Nanobody mutants against a Serratia IrmA family protein

The surface covered by the nanobody is a patch of beta strands and adjoining loops on an IrmA family protein from an unclassified Serratia. It combines nonpolar valine, alanine, methionine and isoleucine side chains with amides and acidic groups. All structures and effects on binding described here are computed, and none has been tested by experiment.

Target sequence: MKTALLVGLSALSLPSWAVIELWHSDTVWANQGMCAATFTLDGGGSDGSGRGIGRLEIAIDVLDKSGKRLDSDTLEVEPFSDSEATRYQTAQLIGEDYCKDNLIINVTRVTEAVNGKMRVLPLSALGSRDFKPFTVNIAGKE

Starting nanobody: QVQLQESGGGLVQAGGSLRLSCAASGSIIAGNFAGWYRQAPGKQREFVAISLFRASKYAGSVKGRFTISRDNAKNTVYLQMNSLEPEDTAVYYCNVQKDDDDYWGQGTQVTVSA

Computed backbone of the complex, before any changes:
Amino acid sequence: MKTALLVGLSALSLPSWAVIELWHSDTVWANQGMCAATFTLDGGGSDGSGRGIGRLEIAIDVLDKSGKRLDSDTLEVEPFSDSEATRYQTAQLIGEDYCKDNLIINVTRVTEAVNGKMRVLPLSALGSRDFKPFTVNIAGKE
Amino acid sequence: QVQLQESGGGLVQAGGSLRLSCAASGSIIAGNFAGWYRQAPGKQREFVAISLFRASKYAGSVKGRFTISRDNAKNTVYLQMNSLEPEDTAVYYCNVQKDDDDYWGQGTQVTVSA
Repeated sequence: MKTALLVGLSALSLPSWAVIELWHSDTVWANQGMCAATFTLDGGGSDGSGRGIGRLEIAIDVLDKSGKRLDSDTLEVEPFSDSEATRYQTAQLIGEDYCKDNLIINVTRVTEAVNGKMRVLPLSALGSRDFKPFTVNIAGKE
Repeated sequence: QVQLQESGGGLVQAGGSLRLSCAASGSIIAGNFAGWYRQAPGKQREFVAISLFRASKYAGSVKGRFTISRDNAKNTVYLQMNSLEPEDTAVYYCNVQKDDDDYWGQGTQVTVSA
């Protein structure tokens, strides 16, 4: 179906506040040489539309500071409603590598589930913030 | 004094499945690391799986075959073990980390026959 768009905008129904910010916010020690890295996501809160963001699966590559791939993983993020109460979500990754400093968490794919339907979101739906010690990079973005 | 109790171990043929449970006598599962470790005769205890909230991590040797899960309301952690191999034979231990304290169960024997 053709949509009369001025600049060829995508027909995807992303929220109008649209960029979900993602950053590394904490790391905690798990015994036996494991760590959990916590990531915070800002879904923007309420804009009055009644639309939220469904459950996310965010595929990542774990890179060292030289860009060498150490592992791959997936963040699972609970839905955001159109509400300030769910403006922020957290998600964790667990592993030995997350005890290291200065990892690059390179996001490679984002999938959203809404009412049991899965769709791949454009990576432009994510932005990053730099809150040390980990850098979050969105693949294909500068 | 909170205690952990494993159950669900036993003898199973290769290719079979078992589900281990780890019940806590108090509310120590929610919000804390919970995991499974195993020790075969003559070997050091080794990591199997660990969970925090919805996140999990597995040893390479069990990834794709084992699944850790938790039921916070029941103070219970589970390990679903599928496609079992003789090399999975071990005593399986549940572990919970709360603050700086480690809690360990007494273990449950899993034996996988060829």

Residues are numbered sequentially along each chain, not by an antibody scheme. At the start, the binder's Phe33 in CDR1 lies against target Val28, Ala30 and Ala36. CDR2 covers target Gln92 and Ile94, CDR3 hydrogen-bonds to target Asn31, and framework residues Tyr37 and Phe47 meet target Gln32 and Met34, respectively. Each mutant is made from the best design so far, called the parent, and compared with it.

Mutant 1. Against the target, the F33Y, K57Y, Q97L mutant is predicted to perform far worse than the parent. It has no reliable placement, so only the old contacts can be read. Binder Lys57 forms a salt bridge with target Asp71, and binder Gln97 hydrogen-bonds to the backbone of target Asn31. Neither replacement can reproduce its predecessor's interaction, and Tyr33 brings a hydroxyl to a nonpolar patch. Any of these could contribute, and the parent stays.

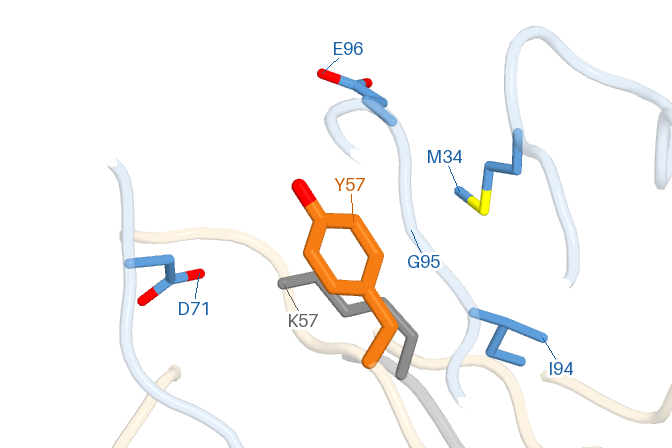
K57Y near target Met34, Asp71 and Ile94, with the old side chain in gray, the new one in orange and target residues in blue. Only one of the repeated predictions is pictured each time, with dashes for its possible hydrogen bonds; only those that persist from model to model count as bonds in the text.

Mutant 2. Were the binder to take on F33L, R54D and S56D, the expected result would be a large loss of binding. No dependable complex emerges. Leucine removes the aromatic ring from target Val28, Ala30 and Ala36, while Asp54 puts a negative charge where binder Arg54 pairs with target Glu78. Poorer packing and charge repulsion are both plausible, and the set is dropped.

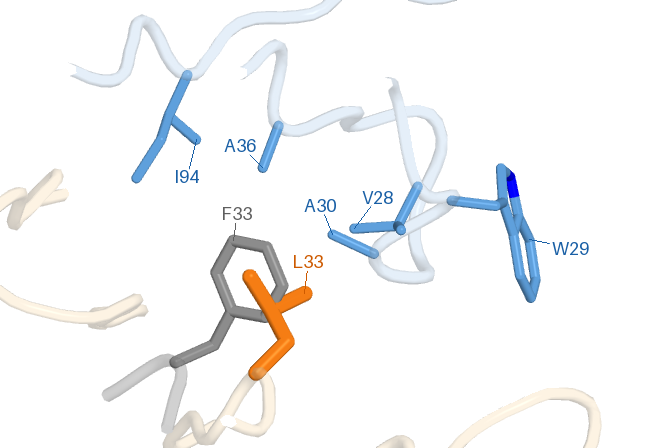
F33L with target Val28, Trp29, Ala30 and Ala36.

Mutant 3. By the model's reckoning, the F33D, A55W mutant is a much weaker binder than the parent. Its position on the target is unresolved. Aspartate at binder position 33 would bury a charge against nonpolar side chains, and tryptophan may not fit where the small binder Ala55 meets target Gln92 and Ile94. Neither mutation is kept.

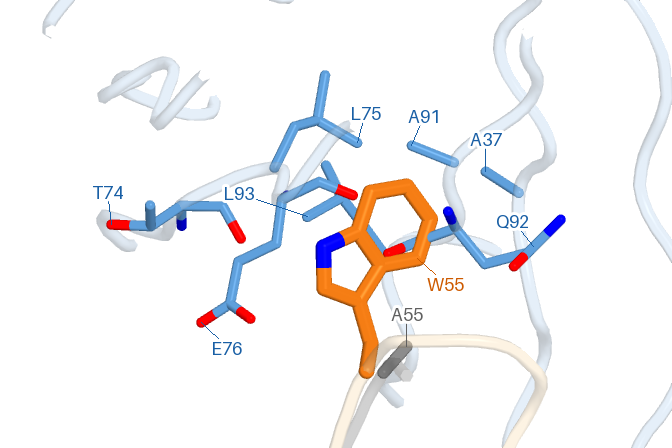
A55W, with the mutant overlaid on the parent's pose, near target Thr74, Glu76, Gln92 and Leu93.

Mutant 4. With L52V, F53N and Q97L, predicted performance falls far below the parent's. The model finds no convincing way to seat this binder. In the parent, Leu52 only grazes target Ala36, Gln92 and Ile94, and Phe53 rests on target Gln92. Shortening both may thin the CDR2 contact, while Leu97 again gives up a side chain able to bond to target Asn31. The parent is retained.

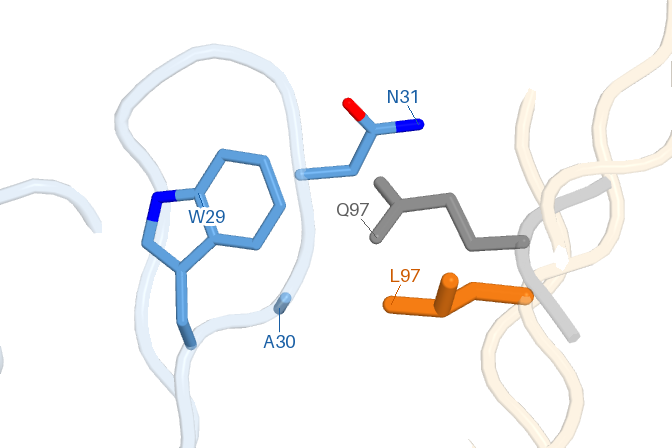
Q97L with target Trp29, Ala30 and Asn31.

Mutant 5. Adopting L52G and K57Y would bring a large predicted drop in binding. The bound arrangement is uncertain. Glycine removes the side chain at binder position 52 and may loosen CDR2, and Tyr57 lacks the charge that pairs with target Asp71. K57Y has now appeared in two poor mutants, though never alone, and the pair is discarded.

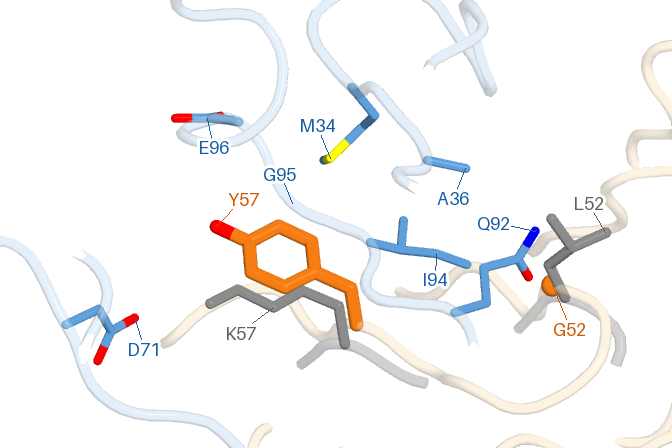
K57Y and L52G with target Met34, Ala36, Asp71, Gln92 and Ile94.

Mutant 6. The model rates the I50L, K57H, Q97D mutant a stronger binder than the parent. Binder Leu50 sits against target Met34 and Ile94, where isoleucine only brushed Ala30 and Ile94. Binder His57 keeps lysine's contacts with target Met34, Ile94 and Gly95, trading the Asp71 salt bridge for a hydrogen bond to the Ile94 backbone. Binder Asp97 preserves the bond to the backbone of target Asn31. A closer fit around target Ile94 may explain the gain, although no mutation is isolated. All three pass into the new parent.

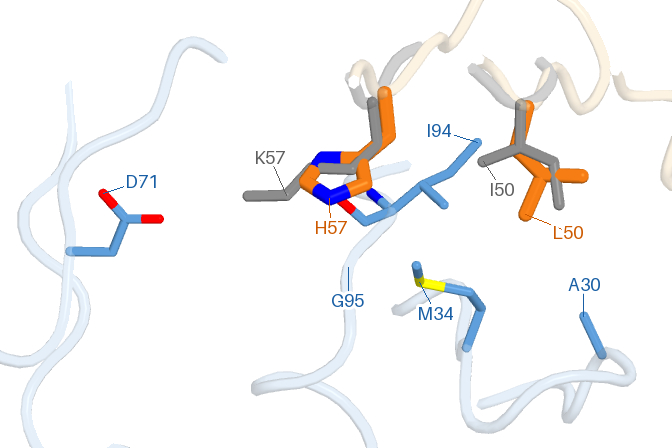
K57H and I50L with target Ala30, Met34, Asp71, Ile94 and Gly95.

Mutant 7. The S51F, R54H, N95Y mutant is computed to fare far worse against the target than the parent. It yields no trustworthy pose. Binder Ser51 scarcely reaches target Ile94, and a large ring there might disturb CDR2. The other mutations alter the binder's Arg54 salt bridge to target Glu78 and its Asn95 hydrogen bond to target Asn31. This mutant cannot separate those effects and is set aside.

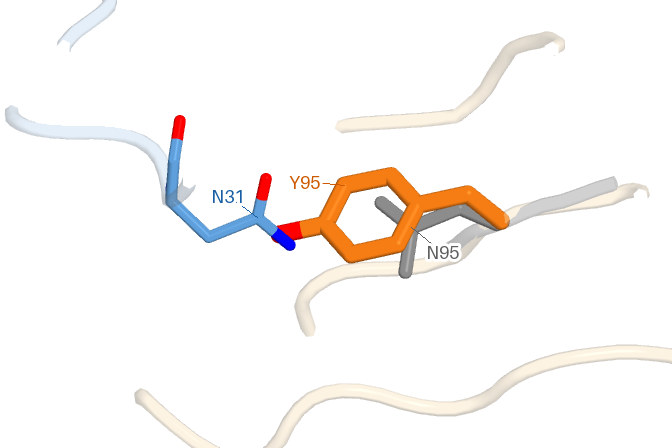
N95Y near target Asn31, with the mutant superposed on the parent's pose.

Mutant 8. Were the binder to acquire L52F and S56R, the modelled result would be improved binding. Binder Phe52 presses against target Val28, Ala36, Gln92 and Ile94, a surface that leucine hardly reached. Binder Arg56, like the serine before it, only skims target Ile94. The contacts suggest that the larger ring fills spare room over the strands, though a contribution from arginine cannot be excluded. Both mutations are carried forward.

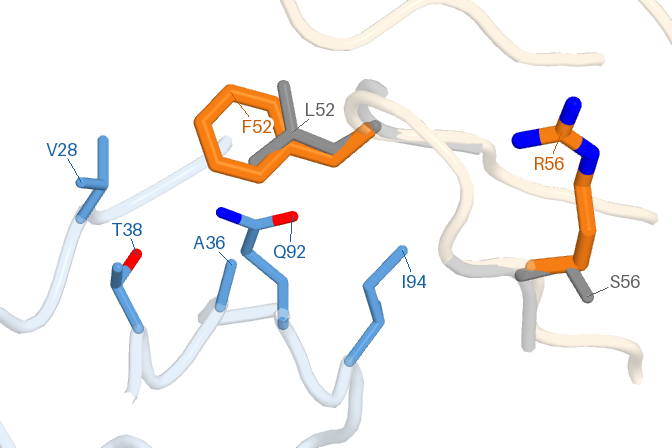
L52F and S56R with target Val28, Ala36, Thr38, Gln92 and Ile94.

Mutant 9. In the model's estimate, the F52Y, R54H, N95Q mutant is about as good a binder as the parent. Binder Tyr52 holds target Ala36, Gln92 and Ile94 but loses Val28. Binder His54 touches target Glu78 without a salt bridge, and binder Gln95 loses the hydrogen bond to target Asn31. Those interactions appear dispensable here, which makes R54H a less likely cause of the loss in mutant 7. The parent is unchanged.

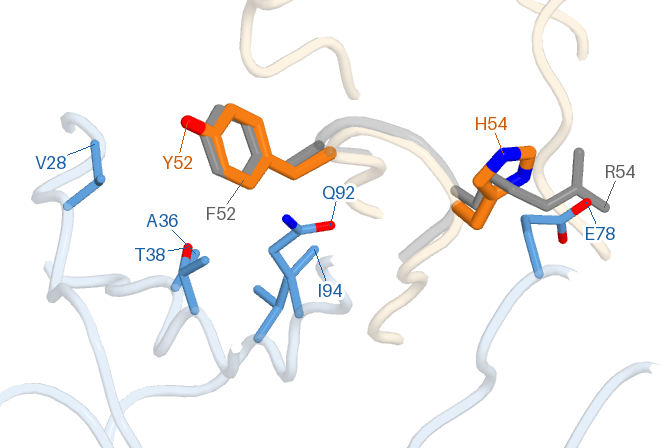
F52Y and R54H with target Val28, Ala36, Glu78, Gln92 and Ile94.

Mutant 10. Against the target, the F52Q, F53L, R56N mutant is expected to do far worse than the parent. No clear binding mode is found. Two neighbouring CDR2 rings disappear together, including the one spanning target Val28, Ala36, Gln92 and Ile94. A flexible, polar glutamine probably covers this largely nonpolar patch poorly, but its share of the loss is unknown. None of the mutations is kept.

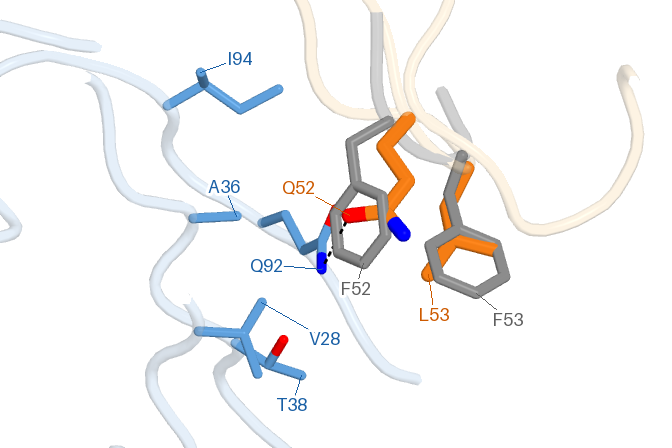
F52Q and F53L with target Val28, Ala36, Gln92 and Ile94.

Mutant 11. Taking on F33Y and D102S would cost the binder much of its predicted binding. The model cannot place it with confidence. Tyrosine adds only a hydroxyl, but burying that group against target Val28, Ala30 and Ala36 could be costly. Serine may also be too short to keep the hydrogen bond from binder Asp102 to target Asn31. The parent stands.

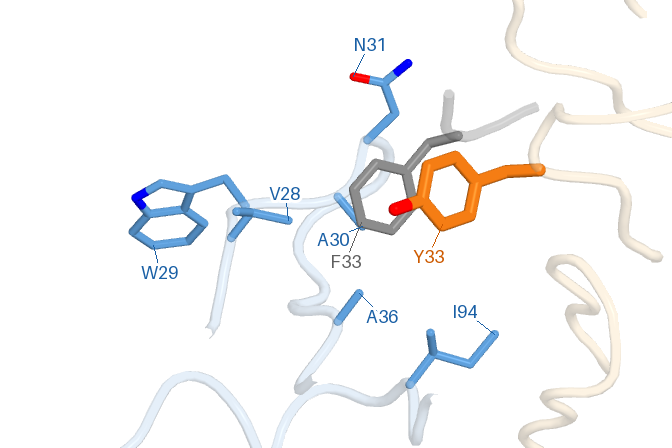
F33Y with target Val28, Trp29, Ala30, Asn31 and Ala36.

Mutant 12. As modelled, the L50F, F53P, A55T mutant is a much weaker binder than the parent. Its contacts cannot be assigned reliably. Phe50 adds bulk where the binder already meets target Met34 and Ile94, Thr55 adds a branch beside target Gln92 and Ile94, and Pro53 restricts the CDR2 backbone. Crowding or a reshaped loop could be responsible, and the set is dropped.

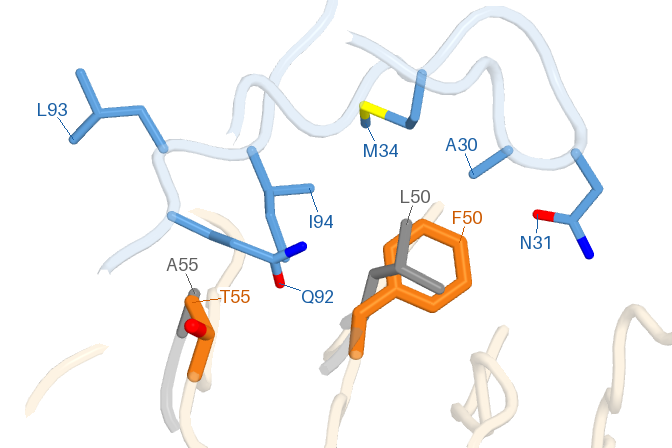
A55T and L50F with target Ala30, Met34, Gln92 and Ile94.

Mutant 13. With F33W, F52P and R56A, the binder performs far below the parent in the prediction. There is no well-defined complex. Both binder phenylalanines that share target Val28 and Ala36 are replaced: tryptophan may be too large at position 33, and proline offers little of the ring's reach at position 52. Binder Arg56 has little direct contact to lose. The parent remains.

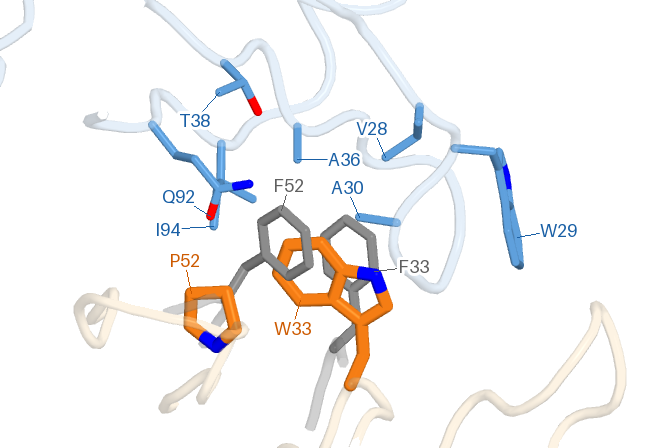
F33W and F52P with target Val28, Ala30, Ala36, Gln92 and Ile94.

Mutant 14. If the binder carried F33I, F53Y and A55Y, the computed result would be a steep loss of binding. The placement is again unreliable. Isoleucine keeps binder position 33 nonpolar but lacks a flat face, and Tyr55 puts a large ring where alanine fits against target Gln92 and Ile94. F53Y is chemically milder, though its effect cannot be separated. All three are discarded.

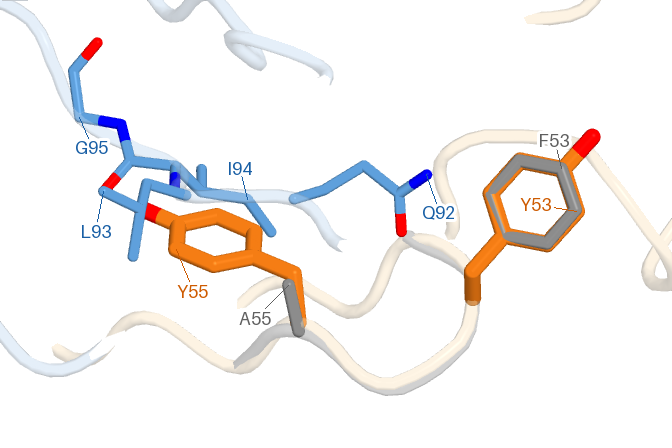
A55Y and F53Y, with the mutant overlaid on the parent's pose, near target Gln92, Leu93, Ile94 and Gly95.

Mutant 15. By the model's reckoning, the F52Y, F53I, R54S mutant binds about as well as the parent. Binder Tyr52 again covers target Ala36, Gln92 and Ile94, and binder Ile53 takes over the contact with Gln92, so position 53 does not seem to require a ring. Binder Ser54 loses target Glu78 and only brushes Gln92, a second sign that the salt bridge is optional. The parent is kept.

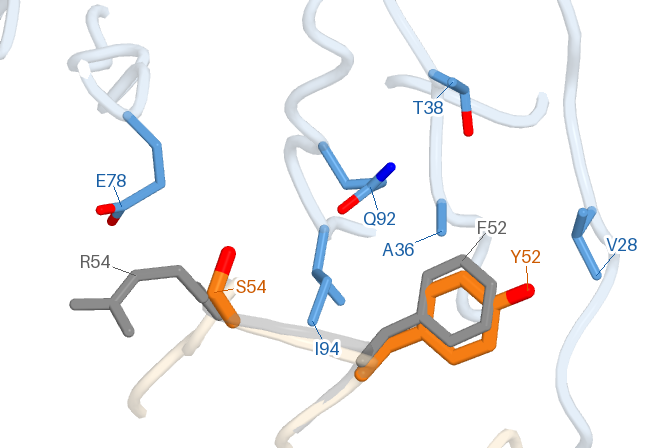
F52Y and R54S with target Ala36, Glu78, Gln92 and Ile94.

Mutant 16. Against the target, the N95Y, D97N, D102G mutant is predicted to perform on par with the parent. Binder Tyr95 and Asn97 both hydrogen-bond to the backbone of target Ala30, and the tyrosine also leans on target Gln32. Binder Gly102 makes no lasting contact, but binder Asp100 now bonds to target Asn31. CDR3 seems to exchange one polar network for a comparable one, and the parent stays. With N95Y tolerated here, S51F becomes the main suspect in mutant 7.

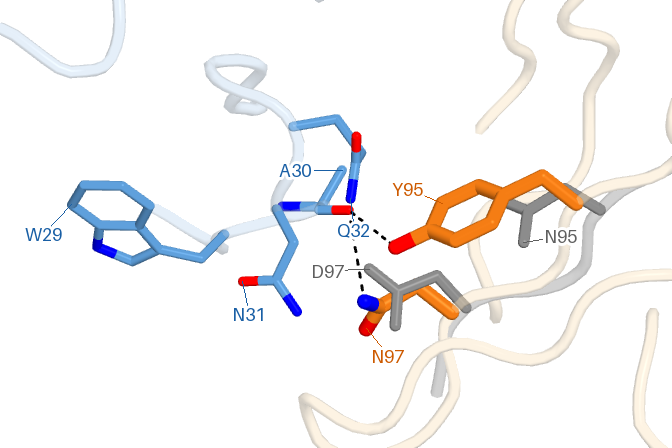
D97N and N95Y with target Trp29, Ala30, Asn31 and Gln32.

Mutant 17. Introducing F33V and F52L would lead to a large loss of modelled binding. No credible pose results. Both rings over target Val28 and Ala36 give way to smaller aliphatic side chains. Earlier parents are placed on the target with Leu52, so suspicion falls on binder Val33 or on the combination. Neither is carried forward.

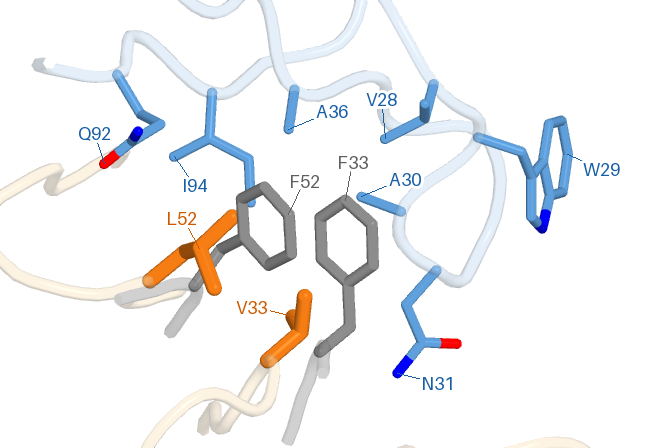
F52L and F33V with target Val28, Ala30, Ala36, Gln92 and Ile94.

Mutant 18. The model judges the I29G, A34V, L50I mutant a stronger binder than the parent. Binder positions 29 and 34 have no persistent target contact before or after, and binder Ile50 meets target Met34 and Ile94 as leucine did. Elsewhere, binder Asp102 shifts its hydrogen bond from target Asn31 to Gln32. These contacts do not explain the gain, though an indirect adjustment of CDR1 is possible. All three mutations are kept.

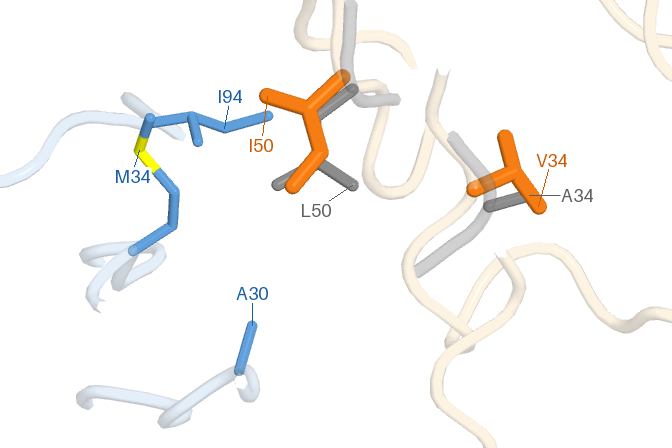
L50I and A34V with target Ala30, Met34 and Ile94.

Mutant 18 is the best design overall. It differs from the start by I29G, A34V, L52F, S56R, K57H and Q97D, with position 50 back at isoleucine. It is predicted to bind far better than the starting nanobody, and its interface is modelled with moderate confidence.

Final nanobody: QVQLQESGGGLVQAGGSLRLSCAASGSIGAGNFVGWYRQAPGKQREFVAISFFRARHYAGSVKGRFTISRDNAKNTVYLQMNSLEPEDTAVYYCNVDKDDDDYWGQGTQVTVSA

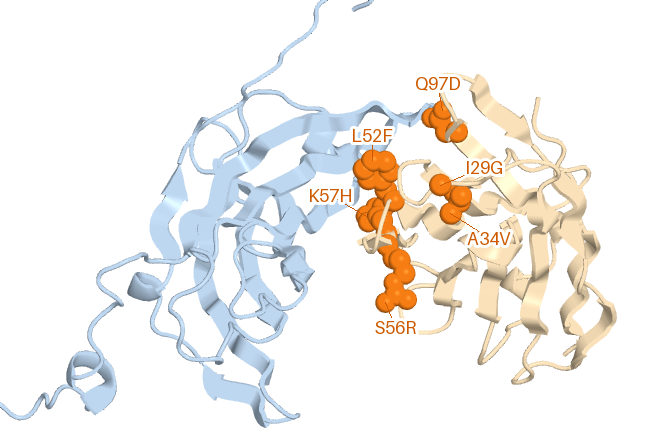
The whole final complex, with the target in pale blue, the binder in pale orange and side chains that differ from the start as orange spheres.

The predictions favor a binder with two aromatic rings over the target's strands. Binder Phe33 covers target Val28, Trp29, Ala30 and Ala36, and binder Phe52 covers target Val28, Ala36, Gln92 and Ile94. Tyrosine is tolerated at position 52. Every mutant that replaces Phe33 fares far worse, although each also carries other mutations.

Around those rings, the favored binder has isoleucine or leucine at 50 against target Met34 and Ile94, a small alanine at 55, and histidine at 57 bonding to the backbone of target Ile94. Its framework adds Phe47 on target Met34, with Tyr37 and Trp104 on target Gln32. The target's Ala30 to Gln32 stretch suits hydrogen-bonding partners in CDR3, such as Asp97 and Asp102, and accepts more than one arrangement. The salt bridges to target Asp71 and Glu78 appear dispensable.

On the evidence of combined mutations, the predictions argue against replacing binder Phe33, putting glycine, valine, proline or glutamine at 52, adding bulk at 50, 51 or 55, and using tyrosine at 57 or leucine at 97.